The starting design is a helical minibinder of 71 residues that rests its first and third helices against the bacterial small ribosomal subunit protein bS6.

The target: MPQCLLYSKTQRGHHVEDRVAATRSYEVLYIVRPDLDKAQIEQTITKFQKAVNESGGQFVKLDEWGTRLLAYQIKKFDKGYYVLMEFTATPDQLREIDERFKLDENILRYQIVRQDA

The starting design: SEEERRLLESRARQQFALEVLERIIARARRRGNERALRRAERLRRELEERMRRNEPMSEEALDEMLERAQQ

Modelled complex:
């Protein structure tokens, strides 16, 4: 679970800021299970776009990289469906978005990266 | 075996982290941030070397590497 620690370390710098939660630009690269059909992959993608908006953030852009071979097989999977999503959020909204990715069984890997650092 | 499983999982995380580093490098290059670019490229070379040597990295170590690449 590589995603949480990077996000949390970025959030620690936030202690210096005043009362206004800054909206920041992020991207998340994530890998969807390859054993899902096209409709299920689309549902997963739509779910996370919706999750961003429901958390109070704003979806910006989606870039589907598609199915790619993994350099090293993870258990049963030697490939995955890569998706890049750009969004904006405050630190608190980001925590909720991160938790949704962390809990979803269809996500093999994800990493949130702050774009405007 | 347990060791083999752990190694394979580490390699998958390393490959994924390499994709993230490429995103960071591209952004630093686009913004002309020379310090950030040099830092991220150094970290990419380190990660690539570990992968060539089949040296696993913990999830925490990869997270720290990606954090440093963004500072």
């Amino acid at each position: 679970m590589p995603q949480c620690l990077l996000y949390s370390k970025t959030q620690r710098g936030h202690h210096v800021e005043d009362r206004v939660a800054a909206t920041r630009s992020y991207e998340v690269l994530y890998i969807v299970r390859p054993d899902l059909d096209k409709a299920q992959i689309e549902q997963t993608i739509t779910k996370f776009q919706k999750a961003v908006n429901e958390s109070g953030g704003q979806f910006v852009k989606l870039d589907e990289w598609g199915t790619r071979l993994l350099a090293y097989q993870i258990k049963k999977f030697d490939k995955g469906y890569y998706v890049l999503m750009e969004f904006t959020a405050t630190p608190d909204q980001l925590r909720e978005i991160d938790e949704r990715f962390k809990l979803d069984e269809n996500i093999l890997r994800y990493q949130i990266v702050r774009q405007d650092a | 075996s347990e060791e083999e499983r752990r190694l394979l999982e580490s390699r998958a995380r390393q490959q994924f982290a390499l994709e993230v580093l490429e995103r960071i490098i591209a952004r630093a290059r686009r913004r002309g941030n020379e310090r950030a670019l040099r830092r991220a490229e150094r970290l990419r070379r380190e990660l690539e070397e570990r992968m060539r040597r089949n040296e696993p990295m913990s999830e925490e170590a990869l997270d720290e590497m990606l954090e440093r690449a963004q500072q």

Every structure and outcome here reflects a computed view of the interface, with nothing measured in a lab.

On the binder's first helix, Phe16 lies against the target's strands, Glu19 pairs with target Arg68, and Arg23 and Arg27 pair with target Glu27. From the third helix, Leu66 meets target Gln111 and Gln70 meets target Val113.

What is the net effect of isoleucine in place of the binder's Phe16, whose ring touches target Leu29, Ile31, Arg109, Tyr110 and Gln111? A predicted loss in binding. The candidate has no reliable pose, but a shorter, branched side chain plausibly cannot cover the same patch.

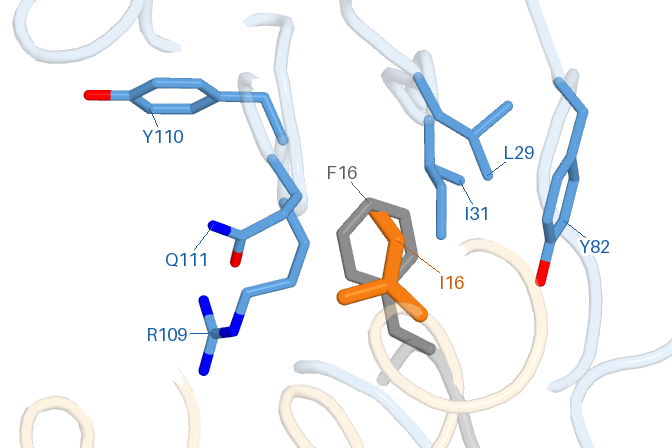
Isoleucine in place of Phe16, with the old side chain gray, the new one orange, and target residues including Leu29, Ile31 and Arg109 blue. Each close-up shows one of several predicted models, with close polar atoms joined by dashes; the text follows the consensus of the predictions, so the two can differ.

Is binding stronger or weaker with aspartate in place of Glu67, a third-helix residue with no stable target contact? Neither, by prediction. The shorter acid finds no partner either, and the starting design stays.

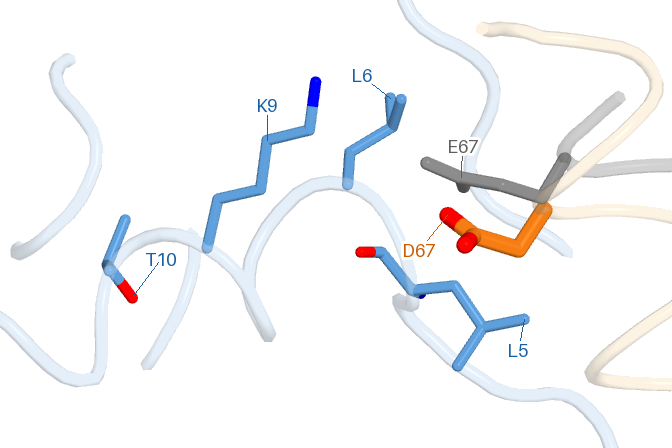
Aspartate in place of Glu67, with target Leu5, Leu6, Lys9 and Thr10.

On the first helix, Ala12 grazes target Tyr72, Ile74 and Arg109. How would you describe the impact of glycine in its place, together with isoleucine in place of Phe16? Negative, the prediction says. No dependable pose emerges, and since the isoleucine already hurts alone, we cannot assign blame to the glycine.

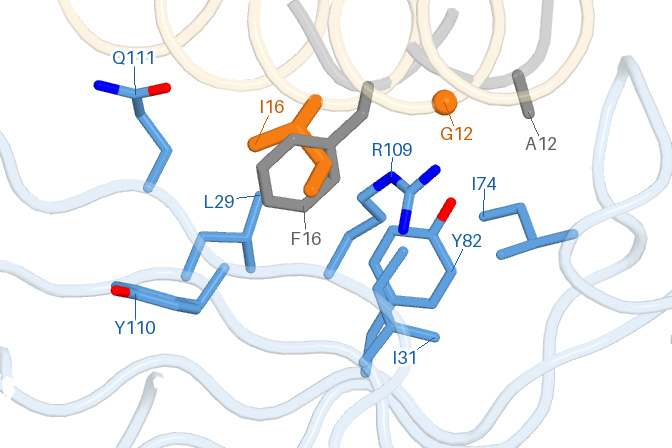
Glycine in place of Ala12 and isoleucine in place of Phe16, with target Ile31, Ile74 and Arg109.

Suppose you need to match the best design so far. Does tyrosine in place of Phe16, with tryptophan in place of the third helix's unengaged Glu59, clear that bar? No, its predicted binding falls short. The pose is uncertain, so contacts cannot tell us which substitution is responsible.

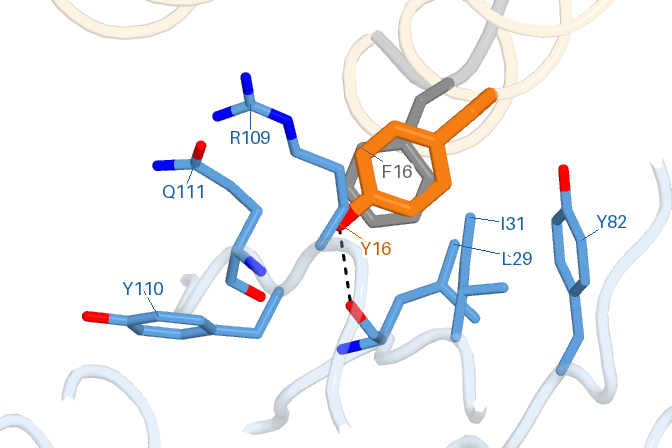
Tyrosine in place of Phe16, with target Leu29, Ile31 and Gln111.

On the first helix, Gln15 touches target Ala71 and Glu19 pairs with target Arg68. Would you regret ordering valine in place of Gln15 and aspartate in place of Glu19? Not really; modelled binding is about unchanged. Valine meets target Leu70, while aspartate keeps the salt bridge, touches target Trp65 and hydrogen-bonds to target Tyr82. New contacts need not add up to a gain, and neither substitution is kept.

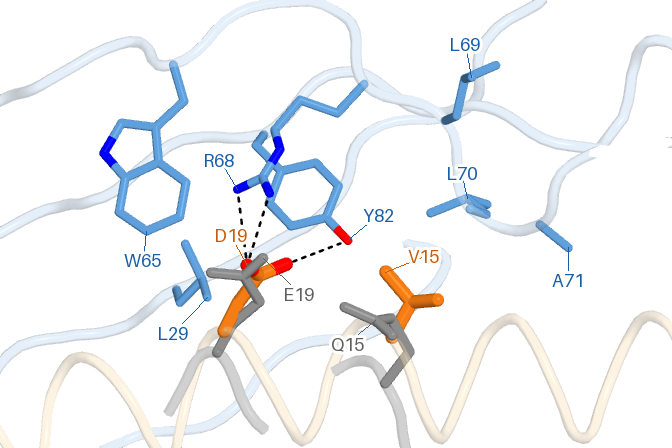
Valine in place of Gln15 and aspartate in place of Glu19, with target Trp65, Arg68, Leu70 and Tyr82.

What comes of asparagine in place of Glu60 and arginine in place of Glu67, both third-helix positions without a lasting target contact? No net effect is predicted. Neither new residue engages the target, which probably explains why the change in charge passes unnoticed.

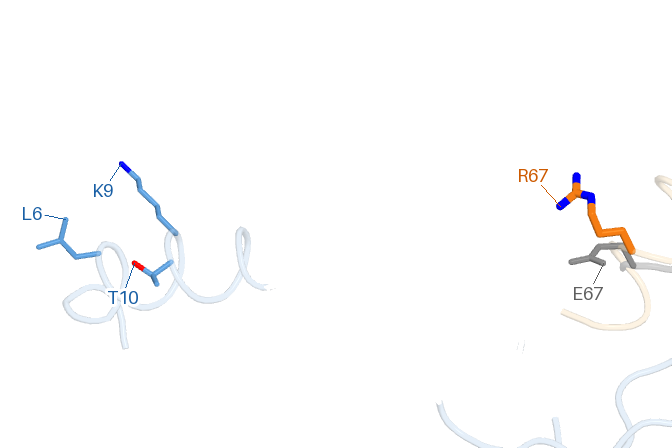
Arginine in place of Glu67, with target Leu6, Lys9 and Thr10.

Met51, on the binder's second helix, has no regular partner on the target. Does lysine in its place make a stronger or weaker binder? The two are computed to be about on par. Lysine also stays out of the interface, so it seems to have little to influence.

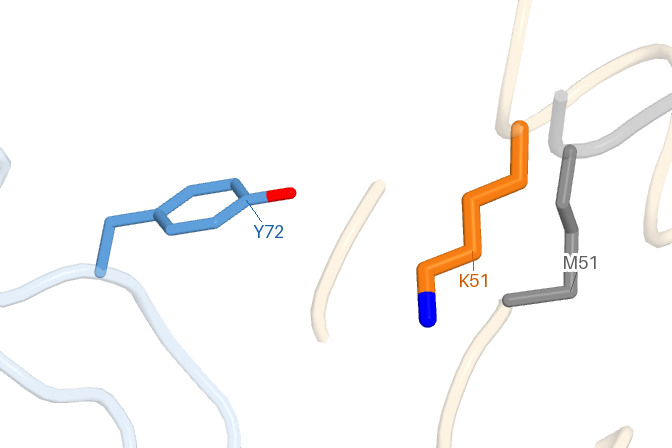
Lysine in place of Met51, with target Tyr72.

What impact would you expect from glutamate in place of Arg31, a first-helix residue that brushes target Gln115, Asp116 and Ala117? Negligible, according to the prediction. Glutamate just skims target Gln115, and this fringe appears too loosely engaged for a charge reversal to matter.

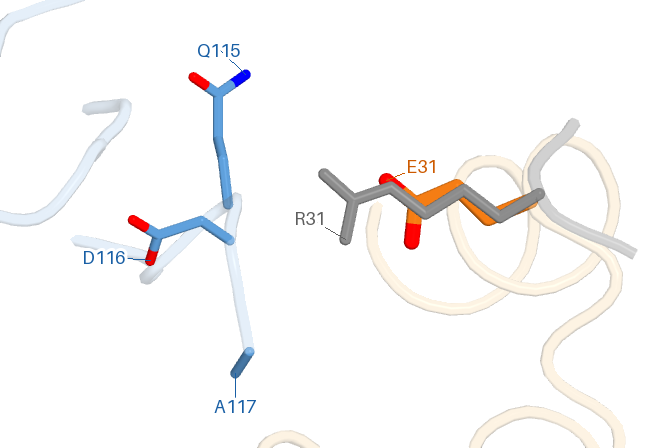
Glutamate in place of Arg31, with target Gln115, Asp116 and Ala117.

The first helix's Arg13 lies against target Arg109, positive beside positive. Does glutamate in place of Arg13, with leucine in place of the unengaged Glu59, at least equal the best design so far? Yes, it matches it in predicted binding, without displacing it. Glutamate forms a salt bridge with target Arg109, leucine finds no partner, and binder Gln15 gains contact with target Leu70 and a hydrogen bond to the backbone of target Ala71. Perhaps the new ion pair only repays the cost of shedding water.

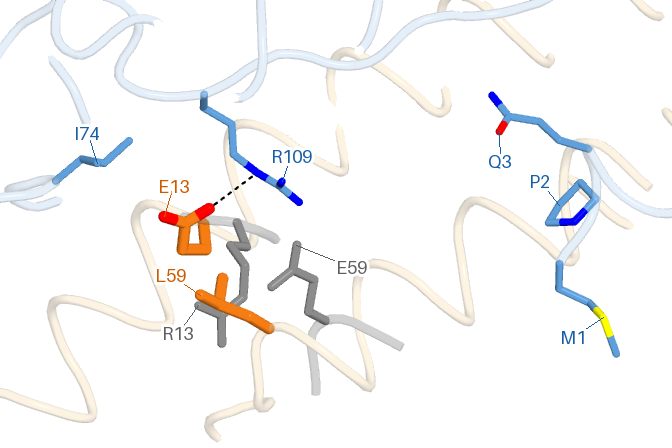
Glutamate in place of Arg13 and leucine in place of Glu59, with target Gln3, Ile74 and Arg109.

The binder's Gln70 rests on target Val113 and hydrogen-bonds to the backbone of target Arg114. Would you regret leucine in its place, along with isoleucine in place of Glu59? Probably; predicted binding gets far worse, and no trustworthy pose remains. Leucine's side chain cannot make that hydrogen bond, a likely cause, although neither substitution is tested alone.

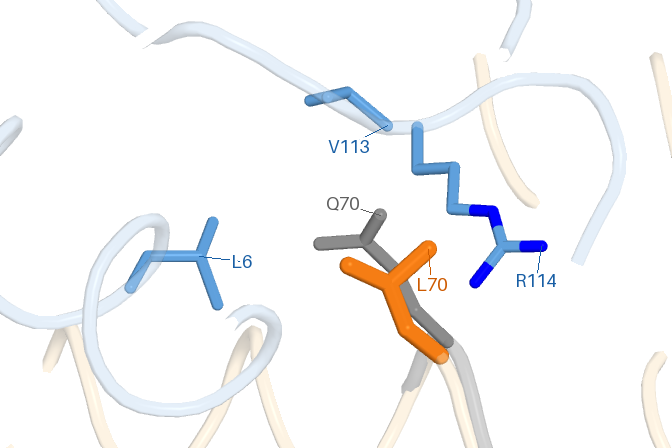
Leucine in place of Gln70, laid onto the earlier design's pose, with target Leu6, Val113 and Arg114.

Back on the first helix, Glu9 only just reaches target Arg109, and Gln15 touches target Ala71. What is the net effect of tyrosine in place of Glu9 and arginine in place of Gln15? A loss in computed binding. Either larger side chain might be hard to accommodate, but without a settled pose the cause stays open.

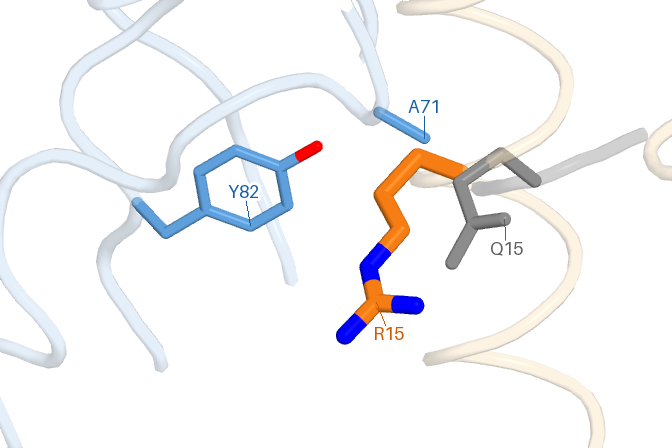
Arginine in place of Gln15, with target Ala71 and Tyr82.

Is the binder stronger or weaker with tyrosine in place of Leu66, which leans on target Gln111 from the third helix? Far stronger, by prediction, and this candidate becomes the best design so far. Tyrosine keeps the same partner. Elsewhere, binder Gln15 gains target Tyr72, and binder Glu19 trades its salt bridge with target Arg68 for packing and a hydrogen bond with target Tyr82. The broad ring may cover the glutamine's flat amide better and subtly reseat the binder.

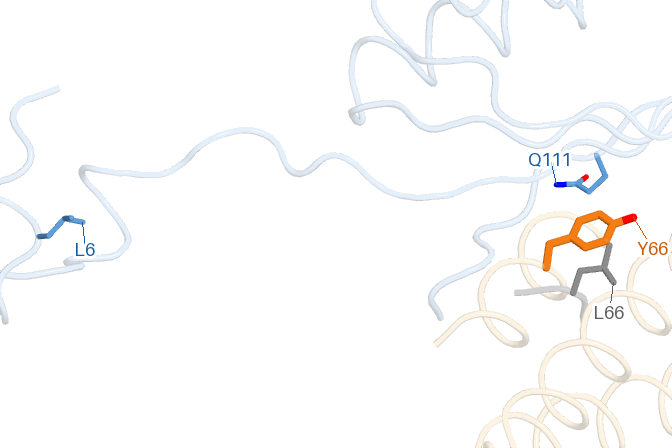
Tyrosine in place of Leu66, with target Leu6 and Gln111.

With Tyr66 carried forward, how would you judge isoleucine in place of Phe16, still on its strand patch, plus leucine in place of Glu19, now bonded to target Tyr82? The predicted impact is strongly negative. The pose shifts, isoleucine holds only target Ile31 and Arg109, and leucine touches target Leu29, Trp65 and Tyr82 without the hydrogen bond. Target Val113 loses binder Gln70 and gains binder Val20. Losing the ring and losing the polar bond may both contribute.

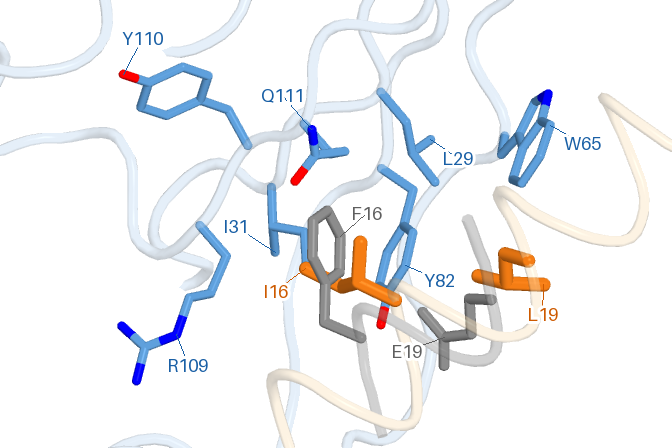
Isoleucine in place of Phe16 and leucine in place of Glu19, with target Leu29, Ile31, Trp65 and Tyr82.

The binder's Arg23 pairs with target Glu27 and lies against target Trp65 and Leu84. Does serine in its place, with glutamate in place of the unengaged terminal Gln71, measure up to the best design so far? Yes, it is predicted to match it, though it is not kept. Serine hydrogen-bonds to target Glu27 and still touches Trp65. Binder Glu9 now pairs with target Arg109 as binder Arg13 lets go, and binder Val20 reaches target Leu29, so the changes may offset one another.

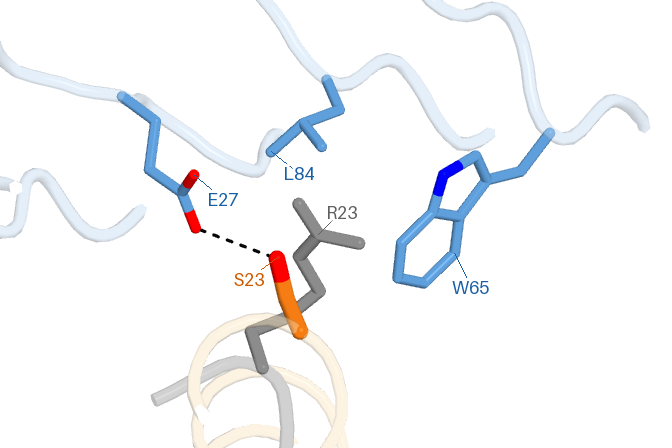
Serine in place of Arg23, with target Glu27, Trp65 and Leu84.

Would you regret ordering just tyrosine in place of Phe16, on the patch around target Leu29 and Ile31? Probably; binding is expected to be far worse. No convincing pose is found. The only addition is a hydroxyl, which suggests that this site lacks either room or a polar partner for it.

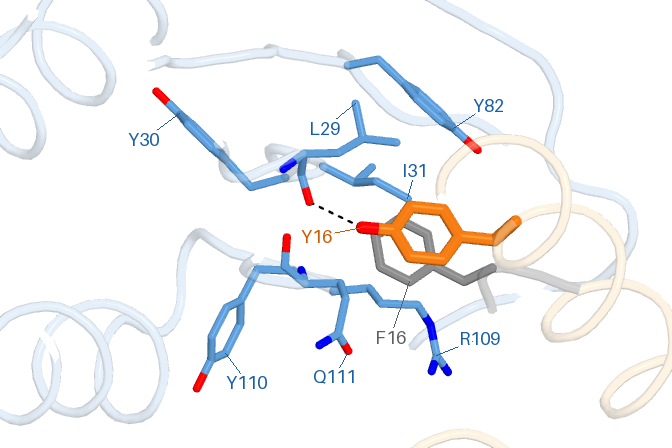
Tyrosine in place of Phe16, with target Leu29, Tyr30, Ile31 and Tyr110.

What is the net effect of glycine in place of the first helix's Ala26 and isoleucine in place of the loop residue Glu55, neither in steady contact with the target? A predicted gain in binding, and both are kept. The new residues also stay clear of the target, so the contacts do not explain the gain, and neither substitution can take the credit alone.

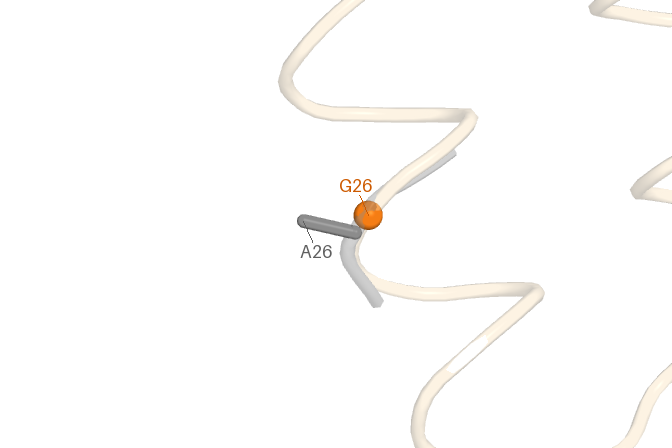
Glycine in place of Ala26, with no target residue near enough to draw.

That candidate is the best overall, carrying Gly26, Ile55 and Tyr66, and it is predicted to bind far better than the start.

Its sequence: SEEERRLLESRARQQFALEVLERIIGRARRRGNERALRRAERLRRELEERMRRNIPMSEEALDEMYERAQQ

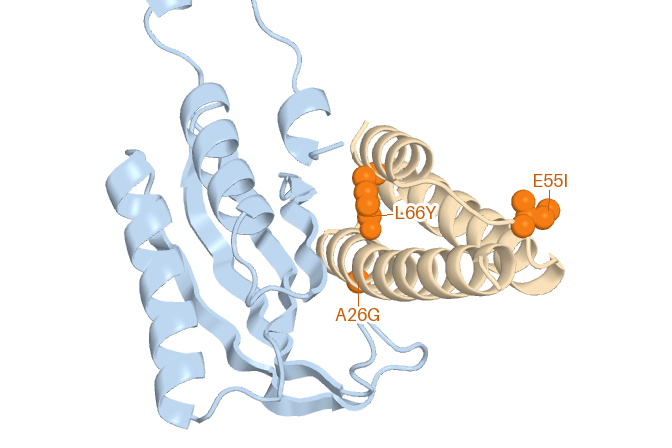
The whole final complex, with the target pale blue, the binder pale orange, and side chains that differ from the start as orange spheres.

So what does this target want from a binder? The predictions favor phenylalanine at position 16, on the patch around target Leu29 and Ile31, and tyrosine at 66, against target Gln111. Less directly, they favor glutamine at 70, bonded to the backbone of target Arg114. Around these, the best design sets Glu19 against target Tyr82, Arg11 and Gln15 against target Tyr72, Glu59 against target Arg109, and Arg23 and Arg27 against target Glu27, although candidates with aspartate at 19 or serine at 23 hold level.

The predictions argue against isoleucine or tyrosine at 16 and, from paired substitutions only, suggest caution with leucine at 19 or 70 and with tyrosine at 9 alongside arginine at 15. They offer little reward for merely reversing charges at the fringe of the interface.